# Mutating a minibinder against Bradyrhizobium DnaJ

Target, a sequence from the Bradyrhizobium molecular chaperone DnaJ: MREIALAFLLVLAGATPWPVSAAPDAASYPTAAAALEALRAKPGVKTSVRSGWTVIEDGATLSLWSFPPAGHPAYPAAIQRRVVQEGSDVVIRMNVLCEASRVACDALVADFEALNGRIRKEMQR

Starting minibinder, 63 residues: MKLKLHLEPQDDIQVNESEDGKIHTYPVEPLRGSILEKDVSEEEAKKFAKEVYEFLKKFIIVQ

Here is the predicted structure of the unmutated complex.
């Protein structure tokens, strides 16, 4: 039957998986928009909006992506946080791609430093 | 196996200004902090990483 050959080709085309353990980090994308488009298309992610920020949860790689809204001074940008095991440690890796002015991007980083302080305090007790 | 969560300040980021439309990024230093030191199995380590991820989702945006 002709349909069997087509189904075989579709299975092969559908079997081009994303790398299981090598999820792209923010630095792998040329722009924040490219990262957002790629992540929105990824199966199994959860996309939401909080205070205008687009948030993408990629549970398969323990990754959390945050994209500021168009009115934000550091727009466009992508903040990726991923939980990984590095040797004897479990770490939160953070990668930032920021396409705004140096001043705005530095302020964005400072805001995440304040957030890091709260996270550290809550995790350390 | 000892498990630690490391939360360090972000030590460097380089953002090139968009004068010619080019952008550059640098990876930010990992967040690190010790929560617990204990011997754990591989399965316990995996469970801990998932718990850290669920906790991270409580700190989604800066505001």
């Amino acid at each position: 039957m002709r349909e069997i050959a087509l189904a075989f080709l579709l299975v092969l085309a559908g079997a081009t998986p994303w790398p299981v353990s090598a999820a792209p980090d923010a630095a792998s994308y040329p722009t924040a928009a490219a990262a957002l488009e790629a992540l929105r298309a990824k199966p199994g992610v959860k996309t939401s909006v909080r205070s205008g920020w687009t948030v993408i949860e990629d549970g398969a790689t323990l990754s959390l992506w945050s994209f500021p809204p168009a009115g934000h001074p550091a727009y466009p940008a992508a903040i990726q946080r991923r939980v990984v095991q590095e040797g004897s440690d479990v770490v939160i890796r953070m990668n930032v791609l920021c396409e705004a002015s140096r001043v705005a991007c530095d302020a964005l980083v400072a805001d995440f430093e304040a957030l890091n302080g709260r996270i550290r305090k809550e995790m350390q007790r | 196996m000892k498990l630690k969560l490391h939360l360090e300040p972000q030590d460097d980021i380089q953002v090139n200004e968009s004068e010619d439309g080019k952008i550059h990024t640098y990876p930010v230093e990992p967040l690190r902090g010790s929560i617990l030191e204990k011997d754990v199995s591989e399965e316990e380590a995996k469970k801990f990483a998932k718990e850290v991820y669920e906790f991270l989702k409580k700190f989604i945006i800066v505001q």

The site spanned the target's β-sheet and an adjoining helix. At the start, binder Val28 and Leu31 formed backbone hydrogen bonds with target Met94 and Ile92. The binder's helix laid Val52, Tyr53, Phe55 and Leu56 against a largely hydrophobic surface that included target Leu62, Val83, Ile92 and Met123, and its tail reached target Trp53 and Leu115.

All structures and effects on binding described here were computed, not measured.

## 1. Candidate V15Y

V15Y left predicted binding about the same. Val15, on the binder's second strand, had no stable contact with the target, whereas tyrosine reached target Cys98, Arg102 and Cys105. The added packing brought no clear benefit, and the starting design was retained.

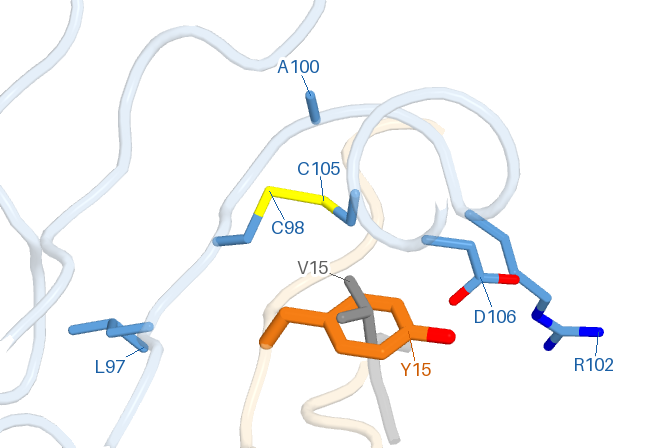
V15Y, with the old side chain in gray, the new one in orange, and target residues including Cys98, Arg102 and Cys105 in blue. Each close-up shows one of several predicted models, with close polar atoms joined by dashes; a bond that most other predictions lack is treated as absent in the text.

## 2. Candidate P27E

With P27E, the binder was predicted to bind more tightly. Pro27, in the third strand, had only grazed target Met94 and Asn95. Glutamate sat near the like charge of target Asp25, so its own contacts did not explain the gain. Removing a proline, which fits poorly in most strands, may have helped the sheet settle; binder Lys4 and His6 gained backbone hydrogen bonds to target Ser88 and Val90. The mutation was carried forward.

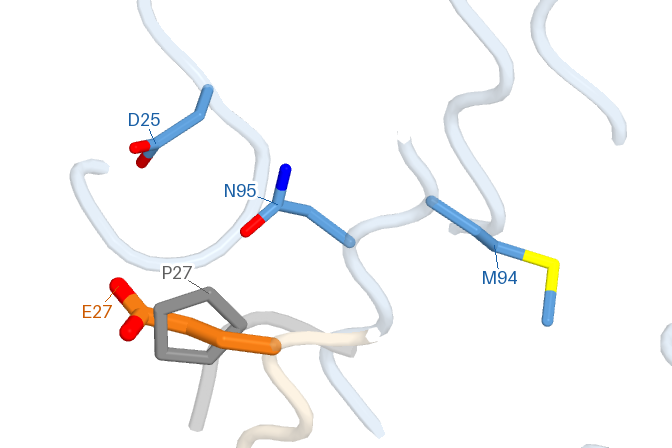
P27E beside target Asp25, Met94 and Asn95.

## 3. Candidate I23T

I23T made no appreciable difference to predicted binding and was set aside. Both isoleucine and the smaller, more polar threonine rested on target Leu97, suggesting that this loop contact did not require a fully hydrophobic side chain.

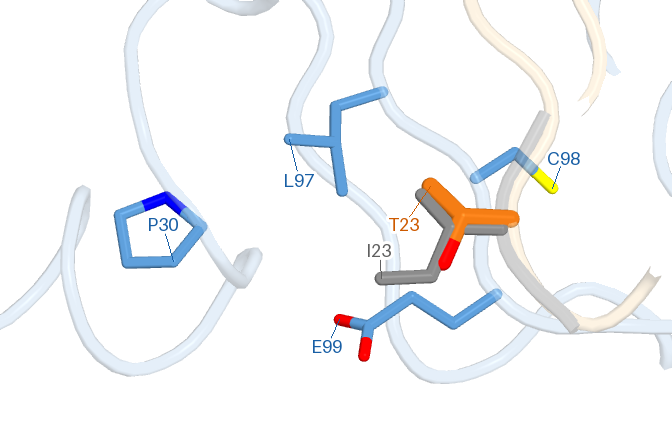
I23T with target Pro30, Leu97, Cys98 and Glu99.

## 4. Candidate M1T

Predicted binding held level with M1T, which was not kept. The binder's terminal methionine had brushed target Gln85, Gly87 and Ser88, and threonine found no lasting partner. Binder Lys4 lost its backbone pairing with the target while Leu31 gained pairing with target Ile92, possibly an even trade.

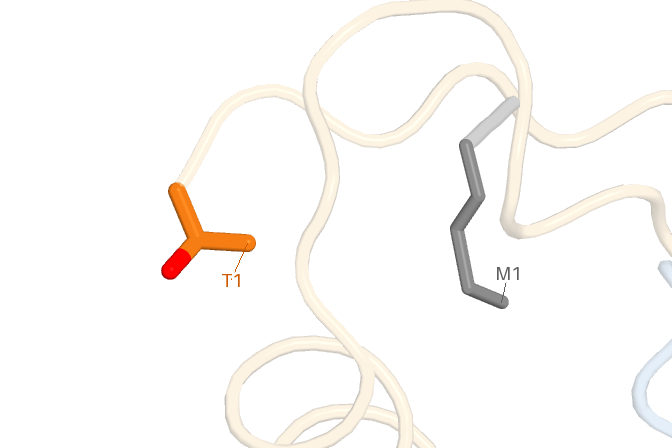
M1T, with the old binder overlaid on the new pose.

## 5. Candidate F59Y

The F59Y candidate was predicted to bind about as tightly as the best design so far. In the binder's tail, either ring lay against target Leu115, Arg118, Ile119 and Glu122. Tyrosine added a hydrogen bond to Glu122, perhaps worth little more than the bonds to water it replaced. Phenylalanine stayed.

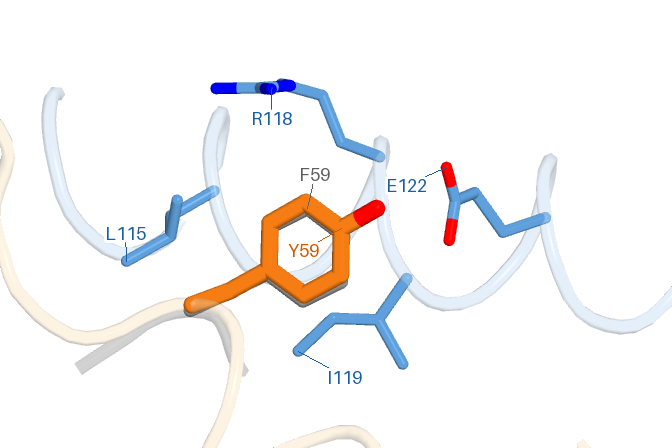
F59Y among target Leu115, Arg118, Ile119 and Glu122.

## 6. Candidate K57M

K57M was neutral for predicted binding and was not adopted. Lys57, on the binder's helix, had formed a salt bridge with target Glu57. Methionine gave up the charge pair but touched both Glu57 and Leu64, so hydrophobic contact may have made up the difference.

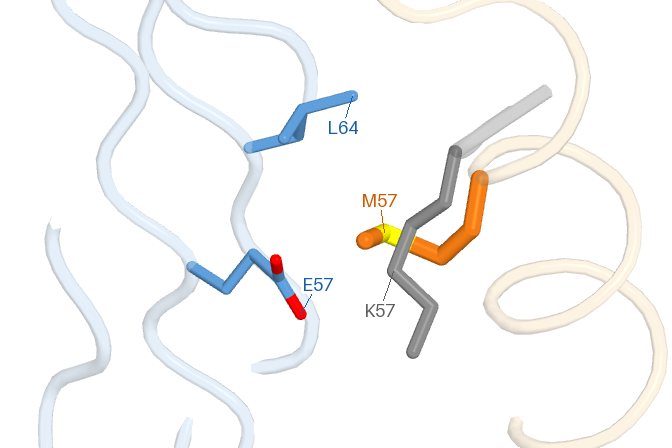
K57M next to target Glu57 and Leu64.

## 7. Candidate I60Y

After I60Y, predicted binding was essentially unchanged. Ile60, in the binder's tail, had contacted target Val55 and Leu64, with a hydrogen bond from its backbone to Ser66. Tyrosine lay against target Arg50 and Val55 instead. The larger ring exchanged contacts without evident advantage and was dropped.

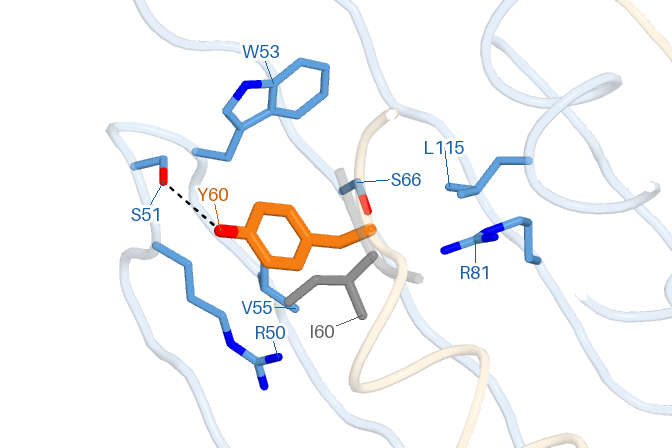
I60Y with surrounding target residues, including Arg50, Val55 and Ser66.

## 8. Candidate H24E

Predicted binding was weaker with H24E. His24, in the binder's third strand, had paired with the backbone of target Cys98, hydrogen-bonded to the Ala100 backbone, and packed against Arg102 and Cys105. Glutamate kept the pairing and formed a salt bridge with Arg102, but lost the Ala100 and Cys105 contacts and brought a negative charge close to target Asp106. That repulsion plausibly helped outweigh the salt bridge. Histidine was retained.

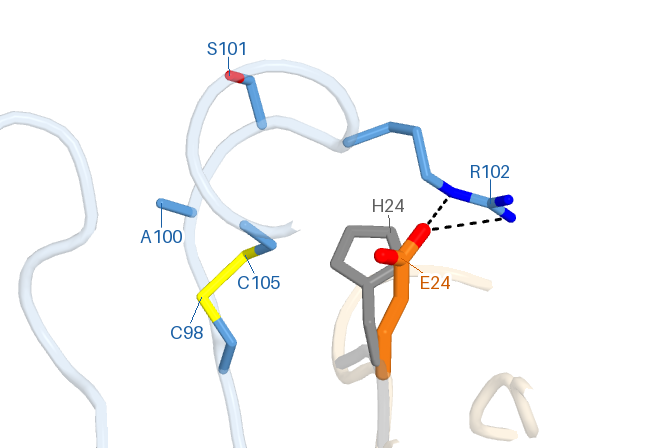
H24E near target Cys98, Ala100, Arg102 and Cys105.

## 9. Candidate K22Y

The K22Y candidate was predicted to bind more weakly and was discarded. In this binder loop, both lysine and tyrosine only skimmed target Cys98, Glu99 and Ala100, leaving no local explanation. Binder Lys4 lost its backbone pairing with the target, but that had also happened with M1T at no apparent cost.

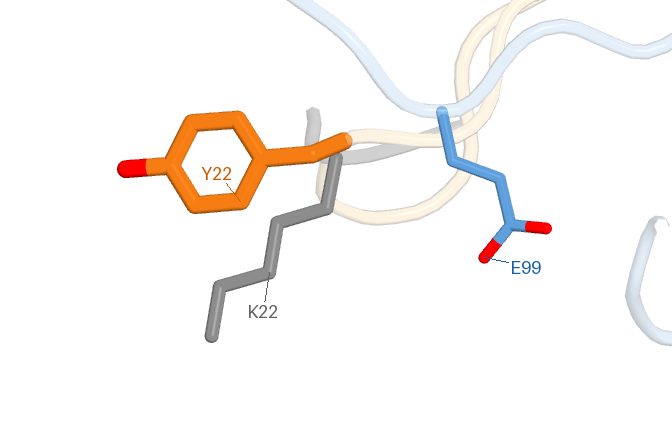
K22Y beside target Glu99.

## 10. Candidate H24F

H24F produced no clear shift in predicted binding and was not carried forward. Phenylalanine preserved the backbone pairing with target Cys98 and the packing against Arg102, while losing histidine's contacts with Ala100 and Cys105. Glutamate had lost these too, which suggested that its penalty came from its charge or the missing ring.

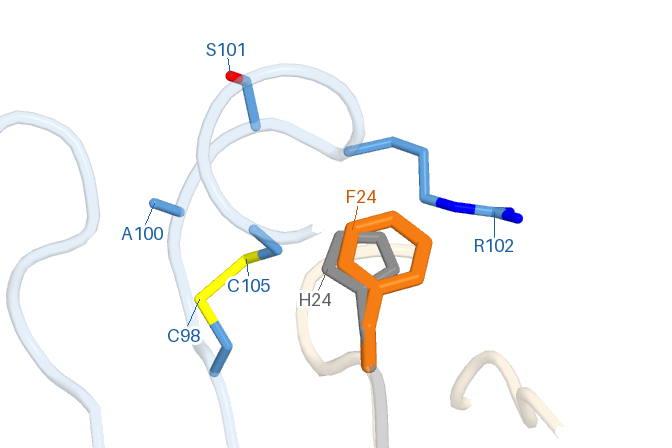
H24F with target Cys98, Ala100, Arg102 and Cys105.

## 11. Candidate I60L

With I60L, predicted binding remained comparable. Leucine maintained the tail's contacts with target Val55, Leu64 and Ser66, and added packing against Arg50 and a hydrogen bond from its backbone to Arg81. The position appeared to tolerate several bulky side chains, and isoleucine stayed.

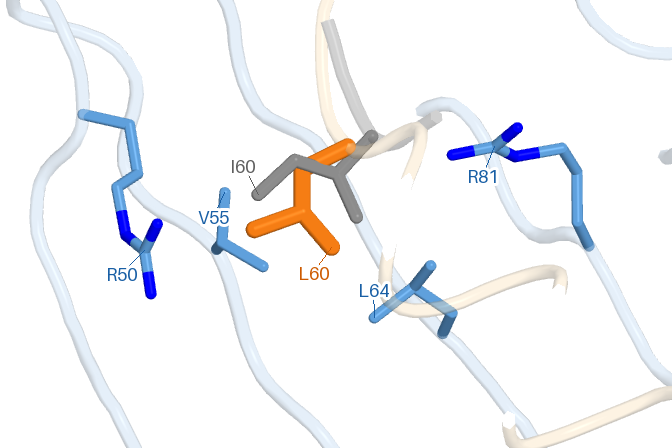
I60L among target Arg50, Val55, Leu64 and Arg81.

## 12. Candidate I35N

I35N neither strengthened nor weakened predicted binding noticeably. Ile35, in the binder's fourth strand, had leaned on target Arg120, whereas asparagine made no persistent contact. That packing therefore seemed dispensable. The mutation was not kept.

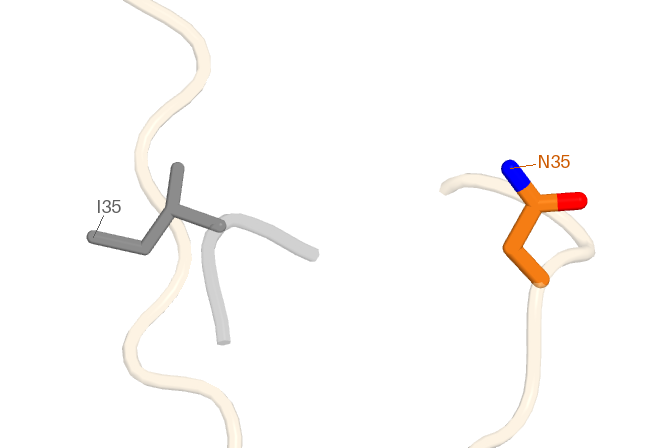
I35N, with the old binder superimposed on the new pose.

## 13. Candidate K4W

Predicted binding was much the same with K4W. Binder Lys4 had paired with the backbones of target Ser88 and Val90 and touched Asp89; tryptophan held none of these contacts. New packing by binder Glu29 and Pro30 along target Val91, Arg93 and Met94 may have compensated. The best design so far still carried only P27E.

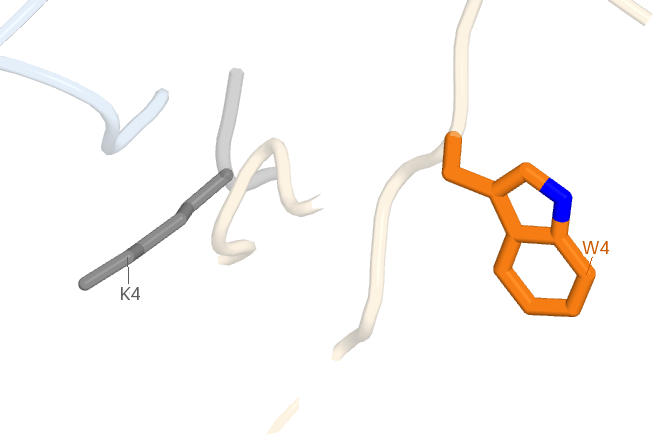
K4W, with the old binder aligned to the new pose.

## 14. Candidate A45I

A45I made predicted binding stronger. Ala45, on the binder's helix, had scarcely reached target Gln85 and Val90, while isoleucine packed against Gln85, probably filling space that a methyl group left open. Elsewhere, binder Leu7, Glu29 and Pro30 gained contacts as Leu3 and Lys4 lost theirs, so the benefit may not have been purely local. A45I joined P27E in the best design so far.

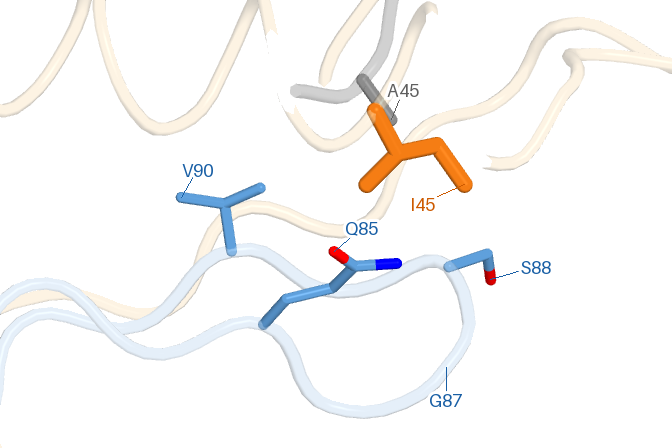
A45I facing target Gln85, Gly87, Ser88 and Val90.

## 15. Candidate V15Y

V15Y, now made alongside P27E and A45I, left predicted binding about where it was. Valine had made only glancing contact with target Arg102; tyrosine packed against it and formed a hydrogen bond with it. Extra contacts from this strand position thus gave no clear return in either background, and valine remained.

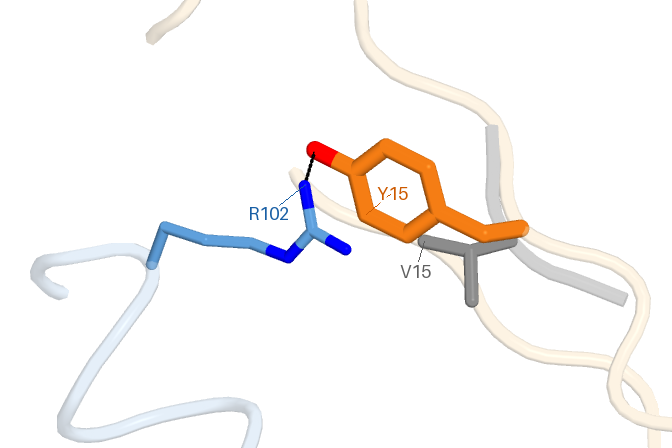
V15Y next to target Arg102.

## 16. Candidate H24Y

The H24Y candidate was predicted to bind more tightly, and the mutation was kept. Tyrosine lost histidine's hydrogen bond to target Ala100, but retained the Cys98 backbone pairing and covered Ser101 as well as Arg102 and Cys105. This broader, uncharged packing may explain why it helped where phenylalanine had not, although phenylalanine was tested without A45I. The binder's tail also shifted, with Ile61 leaving target Arg50 and meeting Asp111 and Phe112.

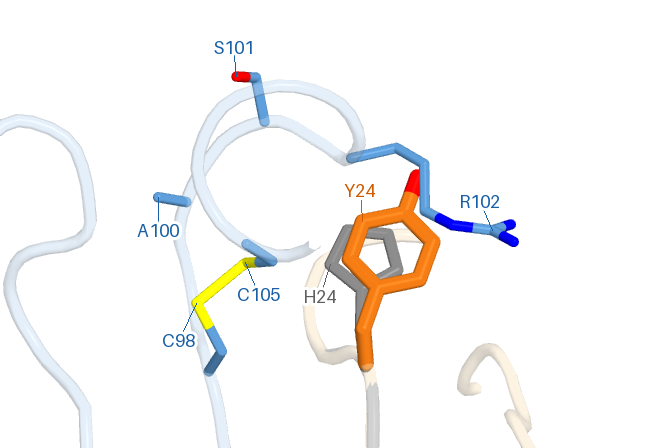
H24Y with target Cys98, Ala100, Ser101, Arg102 and Cys105.

## The final design and what the predictions favored

The best design overall combined P27E, A45I and H24Y: MKLKLHLEPQDDIQVNESEDGKIYTYEVEPLRGSILEKDVSEEEIKKFAKEVYEFLKKFIIVQ

It was predicted to bind far more tightly than the starting design, and its interface was modelled with confidence.

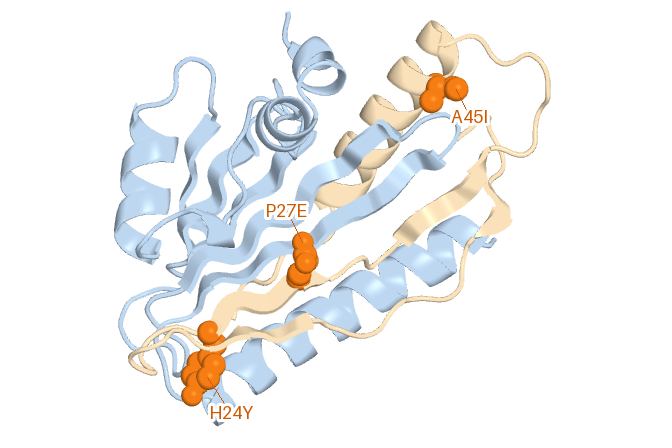
The final complex, with the target in pale blue, the binder in pale orange, and side chains that differ from the start as orange spheres.

The predictions favored a binder that paired its strands with the target's sheet. Binder Tyr24, Tyr26, Val28, Leu31, Gly33 and Ile35 formed backbone hydrogen bonds with target Cys98, Val96, Met94, Ile92, Val90 and Ser88, respectively. Hydrophobic and aromatic side chains supplied much of the rest: binder Phe48, Val52 and Tyr53 covered the sheet around target Val83 and Val90, while binder Phe55, Phe59 and Ile61 met the helix around target Leu115 and Ile119. Most of these were never varied, so their importance was inferred from the structure.

Among the positions tested, the predictions preferred tyrosine at binder position 24, against target Ser101, Arg102 and Cys105; isoleucine over alanine at 45, against target Gln85; and glutamate over proline at 27, possibly for the strand's sake rather than for its charge. They disfavored glutamate at 24, near target Asp106, and, for unclear reasons, tyrosine at 22. Either aromatic ring served at binder position 59, as did isoleucine, leucine or tyrosine at 60, and simply adding contacts at 15, 59 or 60 did not strengthen predicted binding.